Interviewer: The target is Regulatory protein, with this sequence: MVNTSKLEGRIRECGYTMAFVATQLGISRQAFRLKRSGKRQFTGYEIKVLSDLLHIDSIEEMKDFFLN

The starting nanobody is: QVKLQQSGGGLVQPGGSLRLSCAASESTSSKSVTGWYRQAPGNQRELVATILSSGIINYADSVKGRFTISRDNAKNTVYLQMNNLEPGDTAVYYCNLHRPPGKRGPEQYWGQGTQVTVSS

This is the structural model for those sequences.
């Protein structure tokens, strides 16, 4: 469901660490690792924060990251 | 290239207030993510506050309740209002801007730095 490679690539493209992104989501680094690997789902709020932080601006792009 | 011009630092007594400004040389669009960082002598640069493109704000625990980040898009300026300053807030403060990635990759800009000194 989550495209792990695409998500991690966009985070690095934006110049953020995984720790920084986890902080913005209000979750632990371990919880973020589980979610981006697809072992646990992101909440709607977390997808909103990620979309804002990573400049995911369209429904088409959002589907590519999270509904693949 | 976007240039970030900072102003507003200085020397203040404990309990005092300062407002930092960071003006961008061109429009920073509603898609930009901006923030403030600080670096004390001998320490690594640390996050103070960010404001996301949607207006979502995050603060470091050490400044929550005392500092306020804000943005004036008409002036291409981001502010940091610092209240109840403590000696531990002494640092060089840097503003930071992230623009959406373009064909050339991510664009990140830093201001020149503004010294804030809190001493009795």
């Amino acid at each position: 469901m989550v495209n792990t490679s695409k998500l991690e690539g966009r985070i690095r493209e934006c110049g953020y660490t995984m720790a920084f992104v986890a902080t913005q989501l209000g979750i632990s680094r371990q919880a973020f690792r589980l979610k981006r690997s697809g072992k646990r789902q992101f909440t709607g709020y977390e997808i909103k924060v990620l979309s804002d932080l990573l400049h995911i601006d369209s429904i088409e792009e959002m589907k590519d990251f999270f509904l693949n | 290239q976007v240039k970030l011009q900072q102003s507003g630092g200085g020397l203040v007594q404990p309990g005092g207030s300062l407002r930092l400004s960071c003006a961008a040389s061109e429009s920073t669009s509603s898609k930009s993510v901006t923030g403030w960082y600080r670096q004390a002598p001998g320490n690594q640069r640390e996050l103070v506050a960010t404001i996301l493109s949607s207006g979502i704000i995050n603060y470091a625990d050490s400044v929550k309740g005392r500092f306020t980040i804000s943005r004036d898009n008409a002036k291409n300026t981001v502010y940091l209002q610092m209240n109840n300053l403590e000696p531990g807030d002494t640092a060089v403060y840097y503003c930071n801007l992230h623009r959406p990635p373009g064909k050339r990759g991510p664009e990140q800009y830093w201001g020149q730095g503004t010294q804030v000194t809190v001493s009795s």

Designer: All structures and binding effects here are computed, not measured.

Interviewer: With each chain numbered sequentially, the first step is Q108E in the binder's CDR3. What happens?

Designer: The starting design has no reliable pose, so Q108 has no identifiable partner. Predicted affinity is about unchanged. E108 makes no consistent contact with the target, and the start remains the best design so far.

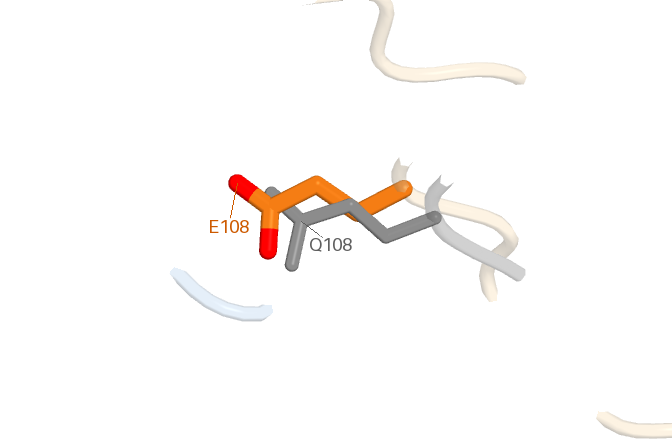
Q108E has no target residue near enough to draw; close-ups show old side chains in gray, new ones in orange and target residues in blue. Only one of the repeated predictions is pictured each time, with dashes for its possible hydrogen bonds; some don't hold up in repeat predictions, and the text doesn't count them.

Interviewer: What about K31A/S54R/N58D/P100L, spread over all three CDRs?

Designer: The original contacts are again unknown. The calculation disfavors the combination, and it is dropped. Neither design is placed with confidence, so contacts cannot explain the difference.

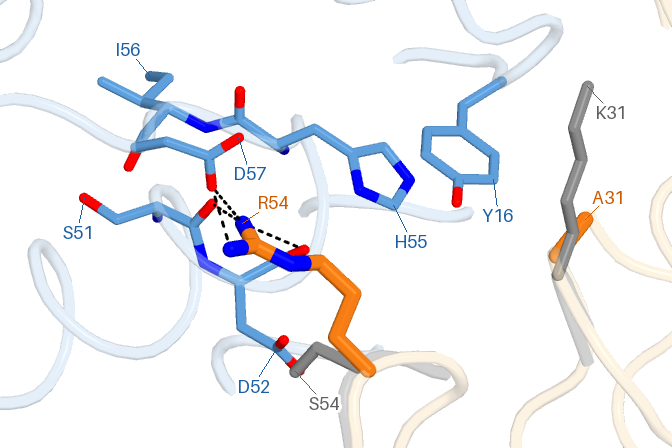
S54R and K31A are shown with target Y16, S51, D52, H55, I56 and D57.

Interviewer: And K31R/I56T/N58L/P100G?

Designer: These also replace residues with no defined partners. Predicted affinity increases, making this the best design so far. In CDR1, R31 hydrogen bonds to target H55 and rests against it. In CDR2, T56 hydrogen bonds to target D52, and L58 lies against target V49. G100 in CDR3 just grazes target C14. A hydroxyl facing a carboxylate and a leucine facing a valine are plausible matches, but no single mutation can take the credit.

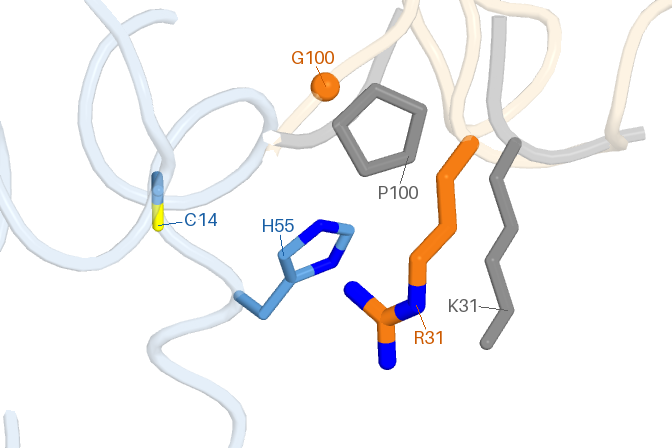
K31R and P100G appear with target C14 and H55.

Interviewer: Building on that design, what does T50V do?

Designer: T50 in CDR2 hydrogen bonds to target Q24. With valine, predicted affinity decreases sharply and the pose becomes uncertain. Valine is nearly the same shape but has a methyl in place of the hydroxyl, which suggests that the hydrogen bond matters. T50 stays.

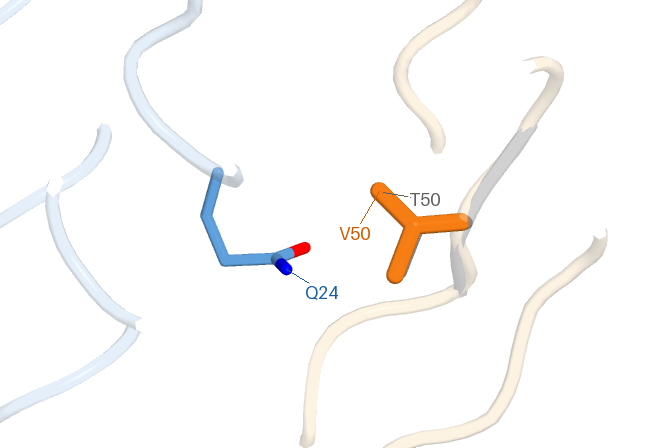
T50V is shown beside target Q24.

Interviewer: How does H98F in CDR3 fare?

Designer: H98 hydrogen bonds to the backbone of target G15 and nestles against target Y16 and F20. The mutation is disfavored by the calculation, and no dependable pose emerges. Phenylalanine keeps an aromatic ring but lacks histidine's nitrogens, so ring packing alone seems insufficient.

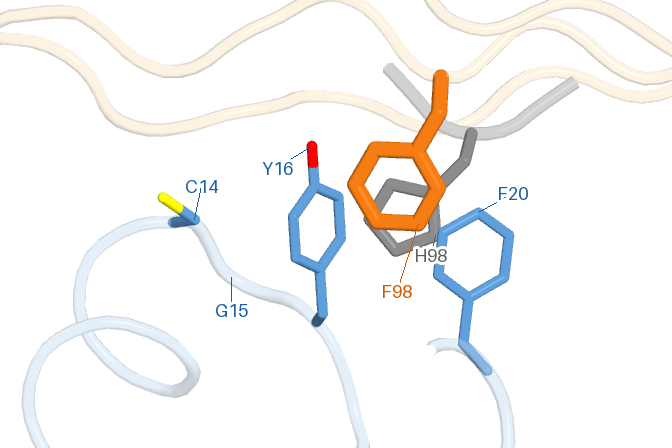
H98F is shown with target C14, G15, Y16 and F20.

Interviewer: And H98N at the same position?

Designer: It replaces the same contacts with target G15, Y16 and F20. Predicted affinity decreases greatly, with no settled pose. Asparagine can donate a hydrogen bond, but it may lack the reach and ring surface to bond and pack as histidine does.

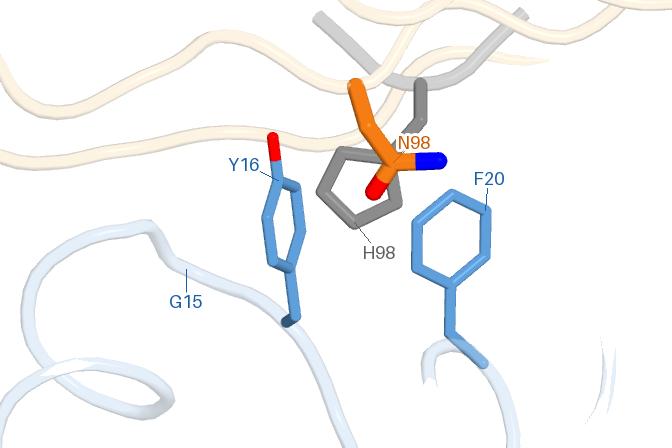
H98N appears with target G15, Y16 and F20.

Interviewer: What about H98V?

Designer: Again histidine's backbone bond and aromatic packing are at stake. The calculation disfavors valine, though less than asparagine, and the binder's placement is unclear. Nonpolar side chains may partly suit target Y16 and F20, but none of these replacements combines a ring with a hydrogen bond donor. H98 is retained.

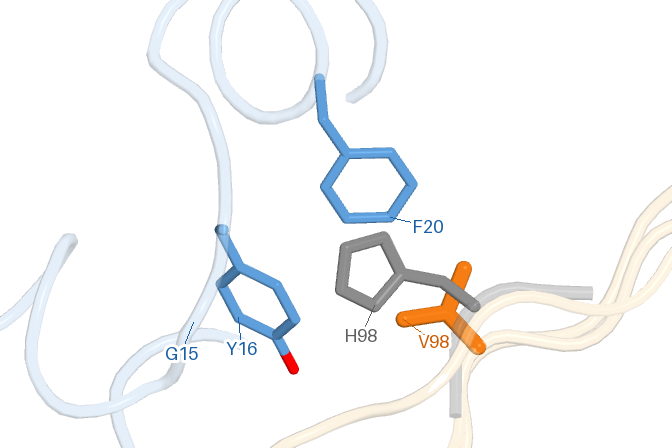
H98V is drawn with target G15, Y16 and F20.

Interviewer: What comes of S54P in CDR2?

Designer: S54 hydrogen bonds to target D52 through both backbone and side chain. Predicted affinity holds roughly level, so the mutation is not kept. Proline, which cannot donate those bonds, has no lasting target contact, while binder H98 gains packing against target G15. Either serine's bonds contribute little or that gain offsets their loss.

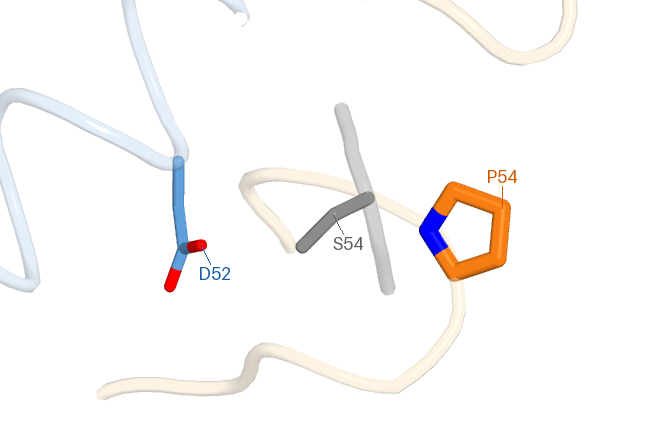
S54P is shown beside target D52.

Interviewer: And S54V?

Designer: Starting from the same serine bonds to target D52, predicted affinity increases, giving a new best design so far. V54 packs against target D52, as binder T56 now does too, and binder S53 gains a hydrogen bond to target H55. Valine may seat the whole loop more snugly, since proline brings none of those CDR2 contacts.

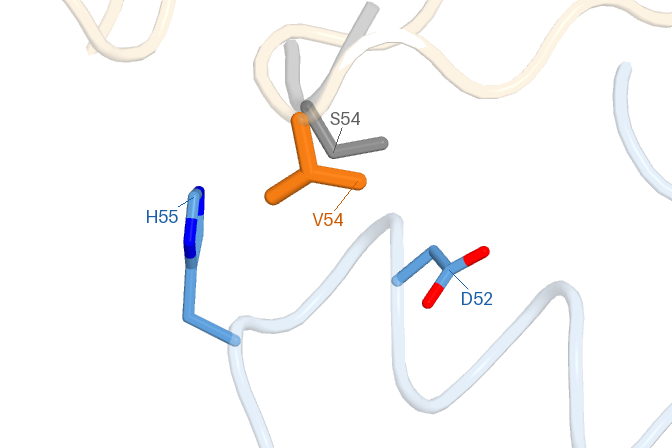
S54V appears with target D52 and H55.

Interviewer: The next step is V33W, in CDR1. What is the result?

Designer: V33 sits against target F20. Tryptophan is strongly disfavored by the calculation and is discarded. There is no trustworthy pose to inspect, but its double ring is probably too large for the space valine fills.

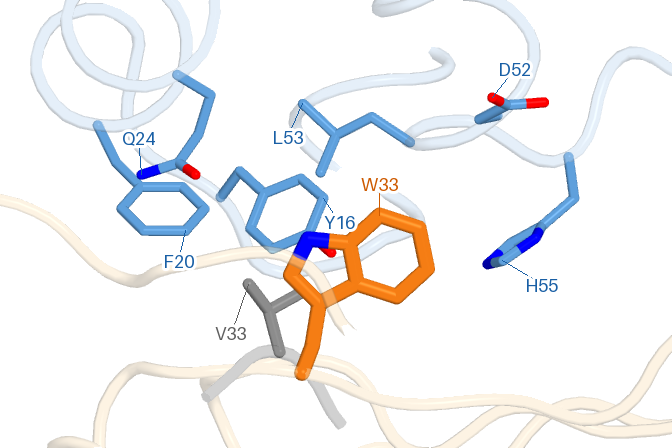
V33W is shown with target Y16, F20, Q24, D52, L53 and H55.

Interviewer: What does R31Y do?

Designer: In the current design, R31 leans on target H55. Predicted affinity decreases, so arginine stays. Y31 finds no stable partner, and binder H98 loses its bond to the backbone of target G15. A rigid ring may fit less easily than arginine's flexible chain, with effects reaching CDR3.

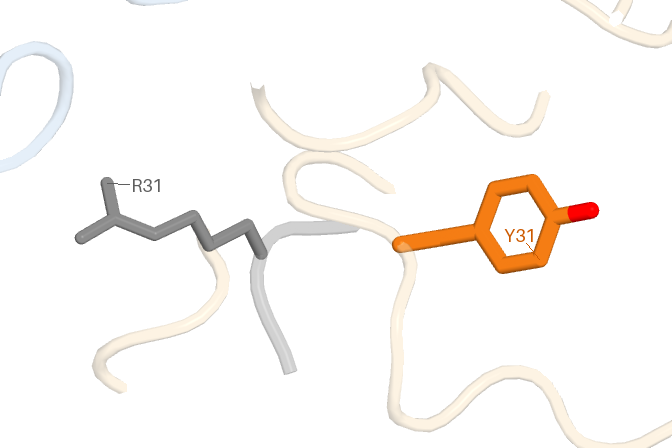
R31Y is shown with no target residue close enough to draw.

Interviewer: How about L58I?

Designer: L58 touches target V49. The calculation favors isoleucine, which joins the best design so far. I58 keeps that contact and also reaches target Q24, while framework residue L47 of the binder loses its packing there. Branching closer to the backbone apparently fits this patch better, with no added bulk.

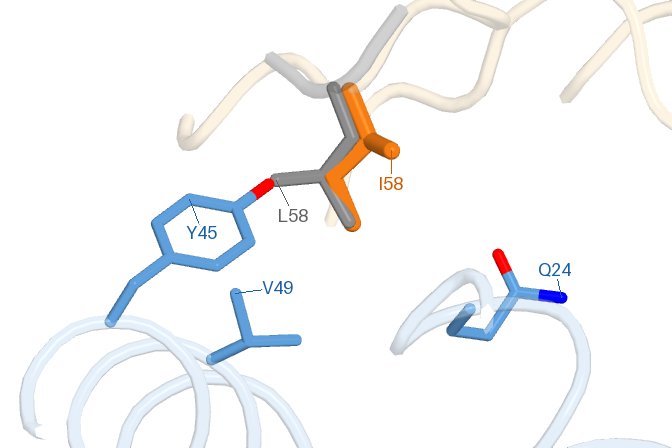
L58I appears with target Q24, Y45 and V49.

Interviewer: What happens with V54S on this background?

Designer: V54 rests against target D52. Restoring serine decreases predicted affinity, so valine stays. S54 still touches target D52, without its earlier hydrogen bonds, but binder L52 loses contact with target D52 and L53. This supports the idea that position 54 acts partly through its neighbors.

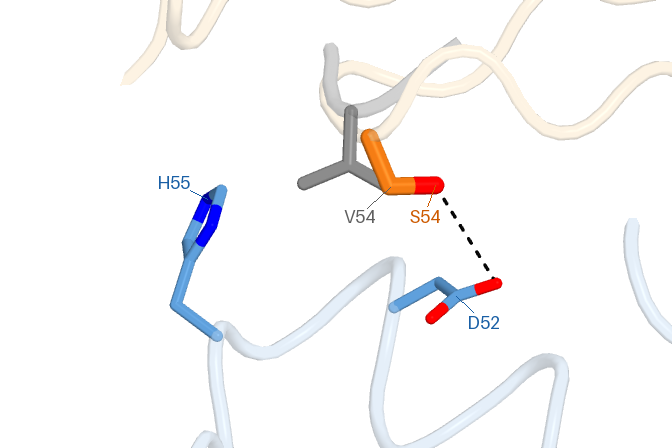
V54S is drawn with target D52 and H55.

Interviewer: And V54H/T56W/H98Y/P101Y?

Designer: V54 and T56 pack against target D52, with T56 also hydrogen bonding to it. H98 engages target G15, Y16 and F20, and P101 touches target C14. The set is heavily disfavored by the calculation, leaves no clear pose and is dropped. Every replacement is larger, so crowding is plausible, though the blame cannot be divided.

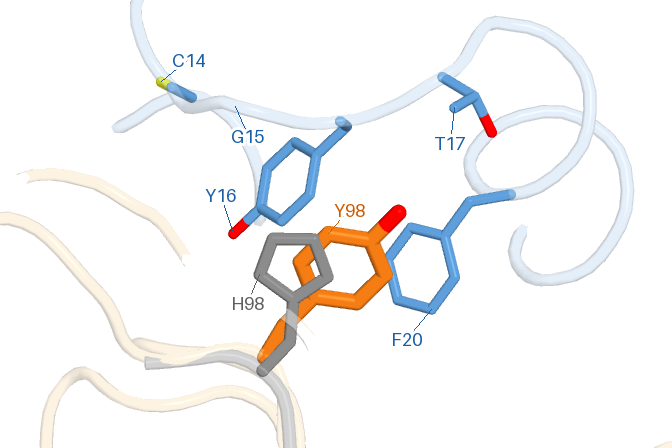
H98Y is shown with target C14, G15, Y16, T17 and F20.

Interviewer: What about T56Y alone?

Designer: T56 both hydrogen bonds to target D52 and packs against it. Predicted affinity decreases steeply, and the pose is unresolved. Tyrosine also has a hydroxyl, but carries it much farther out, probably beyond where this bond needs it. Threonine remains.

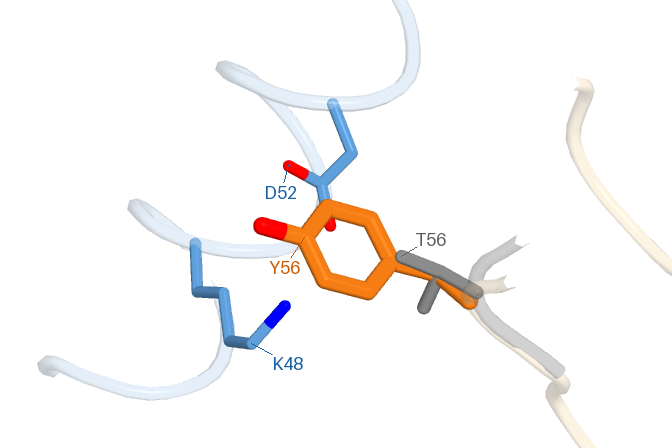
T56Y appears with target K48 and D52.

Interviewer: How does R31G/T50I/L52D/S53G turn out?

Designer: R31 packs against target H55, and S53 hydrogen bonds to it. T50 bonds to target Q24, and binder L52 lies against target D52 and L53. The calculation strongly disfavors the set, which yields no reliable pose and is not kept. Possible causes include the lost hydroxyl at 50, as with T50V, a negative charge beside target D52, and glycines loosening the loops.

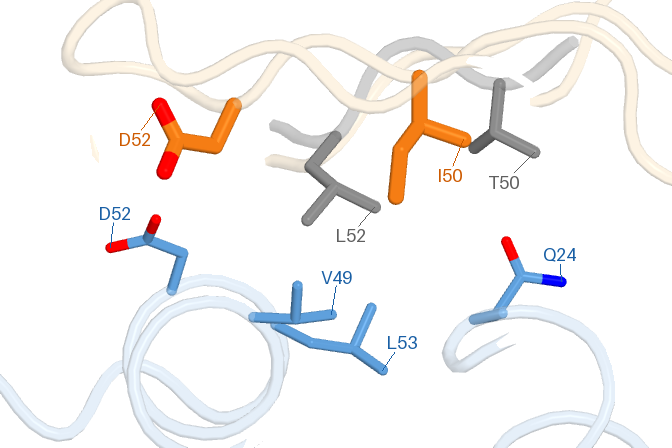
L52D and T50I are shown with target Q24, V49, D52 and L53.

Interviewer: What comes of T34S/V54S/P101I?

Designer: T34 in CDR1 has no persistent contact, V54 touches target D52, and P101 touches target C14. Predicted affinity increases, and all three mutations enter the best design so far.

I101 forms a backbone-to-backbone hydrogen bond with target C14. S34 has no regular partner either, and S54 packs against target D52. Binder S53 loses its bond to target H55, and T56 its packing on target D52. Replacing proline frees a backbone NH and relaxes the loop's geometry, which may allow the new bond. Since V54S alone is disfavored, the benefit probably involves P101I, T34S or both.

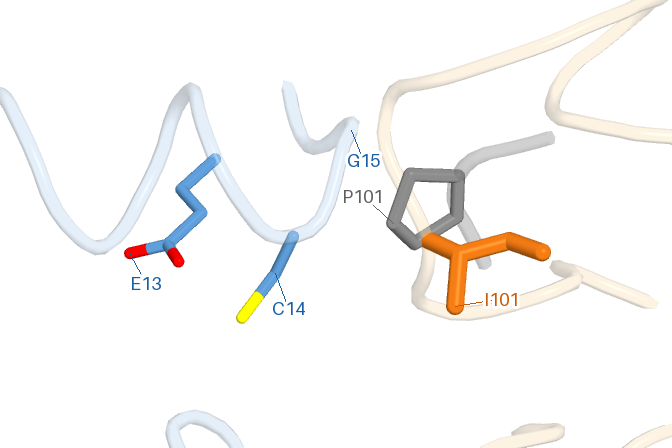
P101I is drawn with target E13, C14 and G15.

Interviewer: And H98Y/I101V/Q108V?

Designer: H98 bonds to the backbone of target G15 and packs against G15, Y16 and F20. I101 bonds to target C14, while Q108 has no consistent partner. Predicted affinity decreases greatly, so the set is dropped.

Y98 keeps the aromatic packing but bonds to the backbone and side chain of target T17 instead. V101 only brushes target C14 and G15, and V108 stays unengaged. Binder R31 leaves target H55 for C14 and Y16, V33 gains contact with target Y16, and E107 loses target G15. The longer tyrosine may shift the interface, though this step does not isolate it.

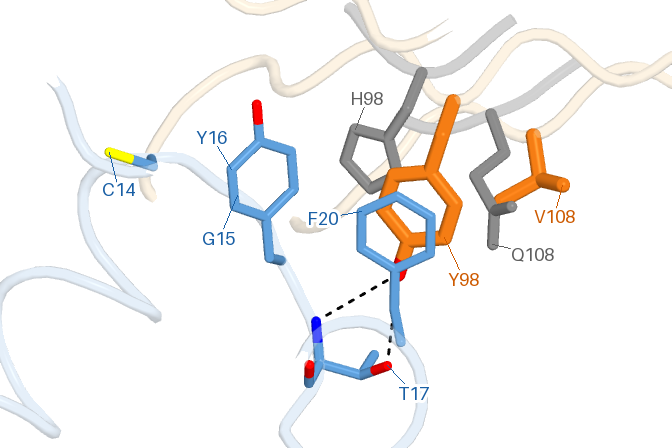
H98Y and Q108V appear with target C14, G15, Y16, T17 and F20.

Interviewer: What does R31T/S54K/I58D do?

Designer: R31 touches target H55, S54 touches target D52, and I58 lies against target Q24 and V49. The calculation disfavors this combination by a wide margin, and it is not kept.

T31 still meets target H55. K54 packs against target D52, bonds to it through its own backbone and forms a salt bridge with target D57. D58 hydrogen bonds to target Y45. Binder S53 gains bonds to target D52 and V33 gains packing on target F20, while H98 loses packing on target G15. The added contacts do not explain the result. One possible cost is replacing isoleucine's packing with a charge that prefers water.

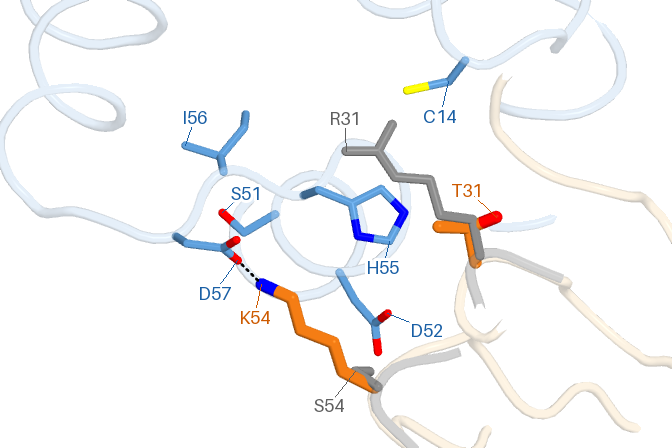
S54K and R31T are shown with target C14, S51, D52, H55, I56 and D57.

Interviewer: Which design is best overall?

Designer: The one from the T34S/V54S/P101I step: QVKLQQSGGGLVQPGGSLRLSCAASESTSSRSVSGWYRQAPGNQRELVATILSSGTIIYADSVKGRFTISRDNAKNTVYLQMNNLEPGDTAVYYCNLHRGIGKRGPEQYWGQGTQVTVSS

It differs from the start by K31R/T34S/I56T/N58I/P100G/P101I, with position 54 back to serine. The calculation favors it far above the start and models its interface with confidence.

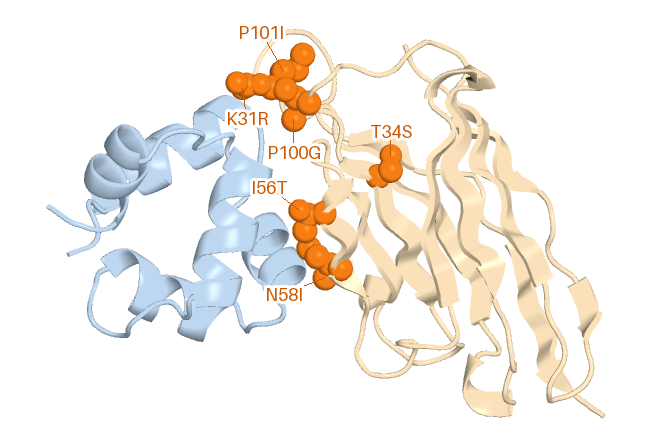
The final complex shows the target in pale blue and the binder in pale orange, with side chains that differ from the start as orange spheres.

Interviewer: So what does this target want from a binder?

Designer: In CDR2, the predictions favor short hydroxyl side chains for hydrogen bonding: T50 to target Q24, and T56 to target K48 and D52. Around them sits aliphatic packing, with binder L52 on target D52 and I58 on target Q24 and V49. At 54, valine is favored over serine in single mutations, though it is untested alongside S34 and I101.

In CDR3, they favor histidine at 98, which bonds to the backbone of target G15 while packing against target Y16 and F20. The backbones of binder I101 and G102 pair with those of target C14 and E13, and E107 rests on target G15. In CDR1, R31 covers target H55. The framework contributes too, with Y37 bonding to target Q24 and L47 touching target T23.

The predictions argue against large aromatics at binder positions 31, 33 and 56, removing the hydroxyl at 50, and replacing H98. Aspartate at binder 52 or 58 also looks unfavorable, although that evidence comes only from combined mutations.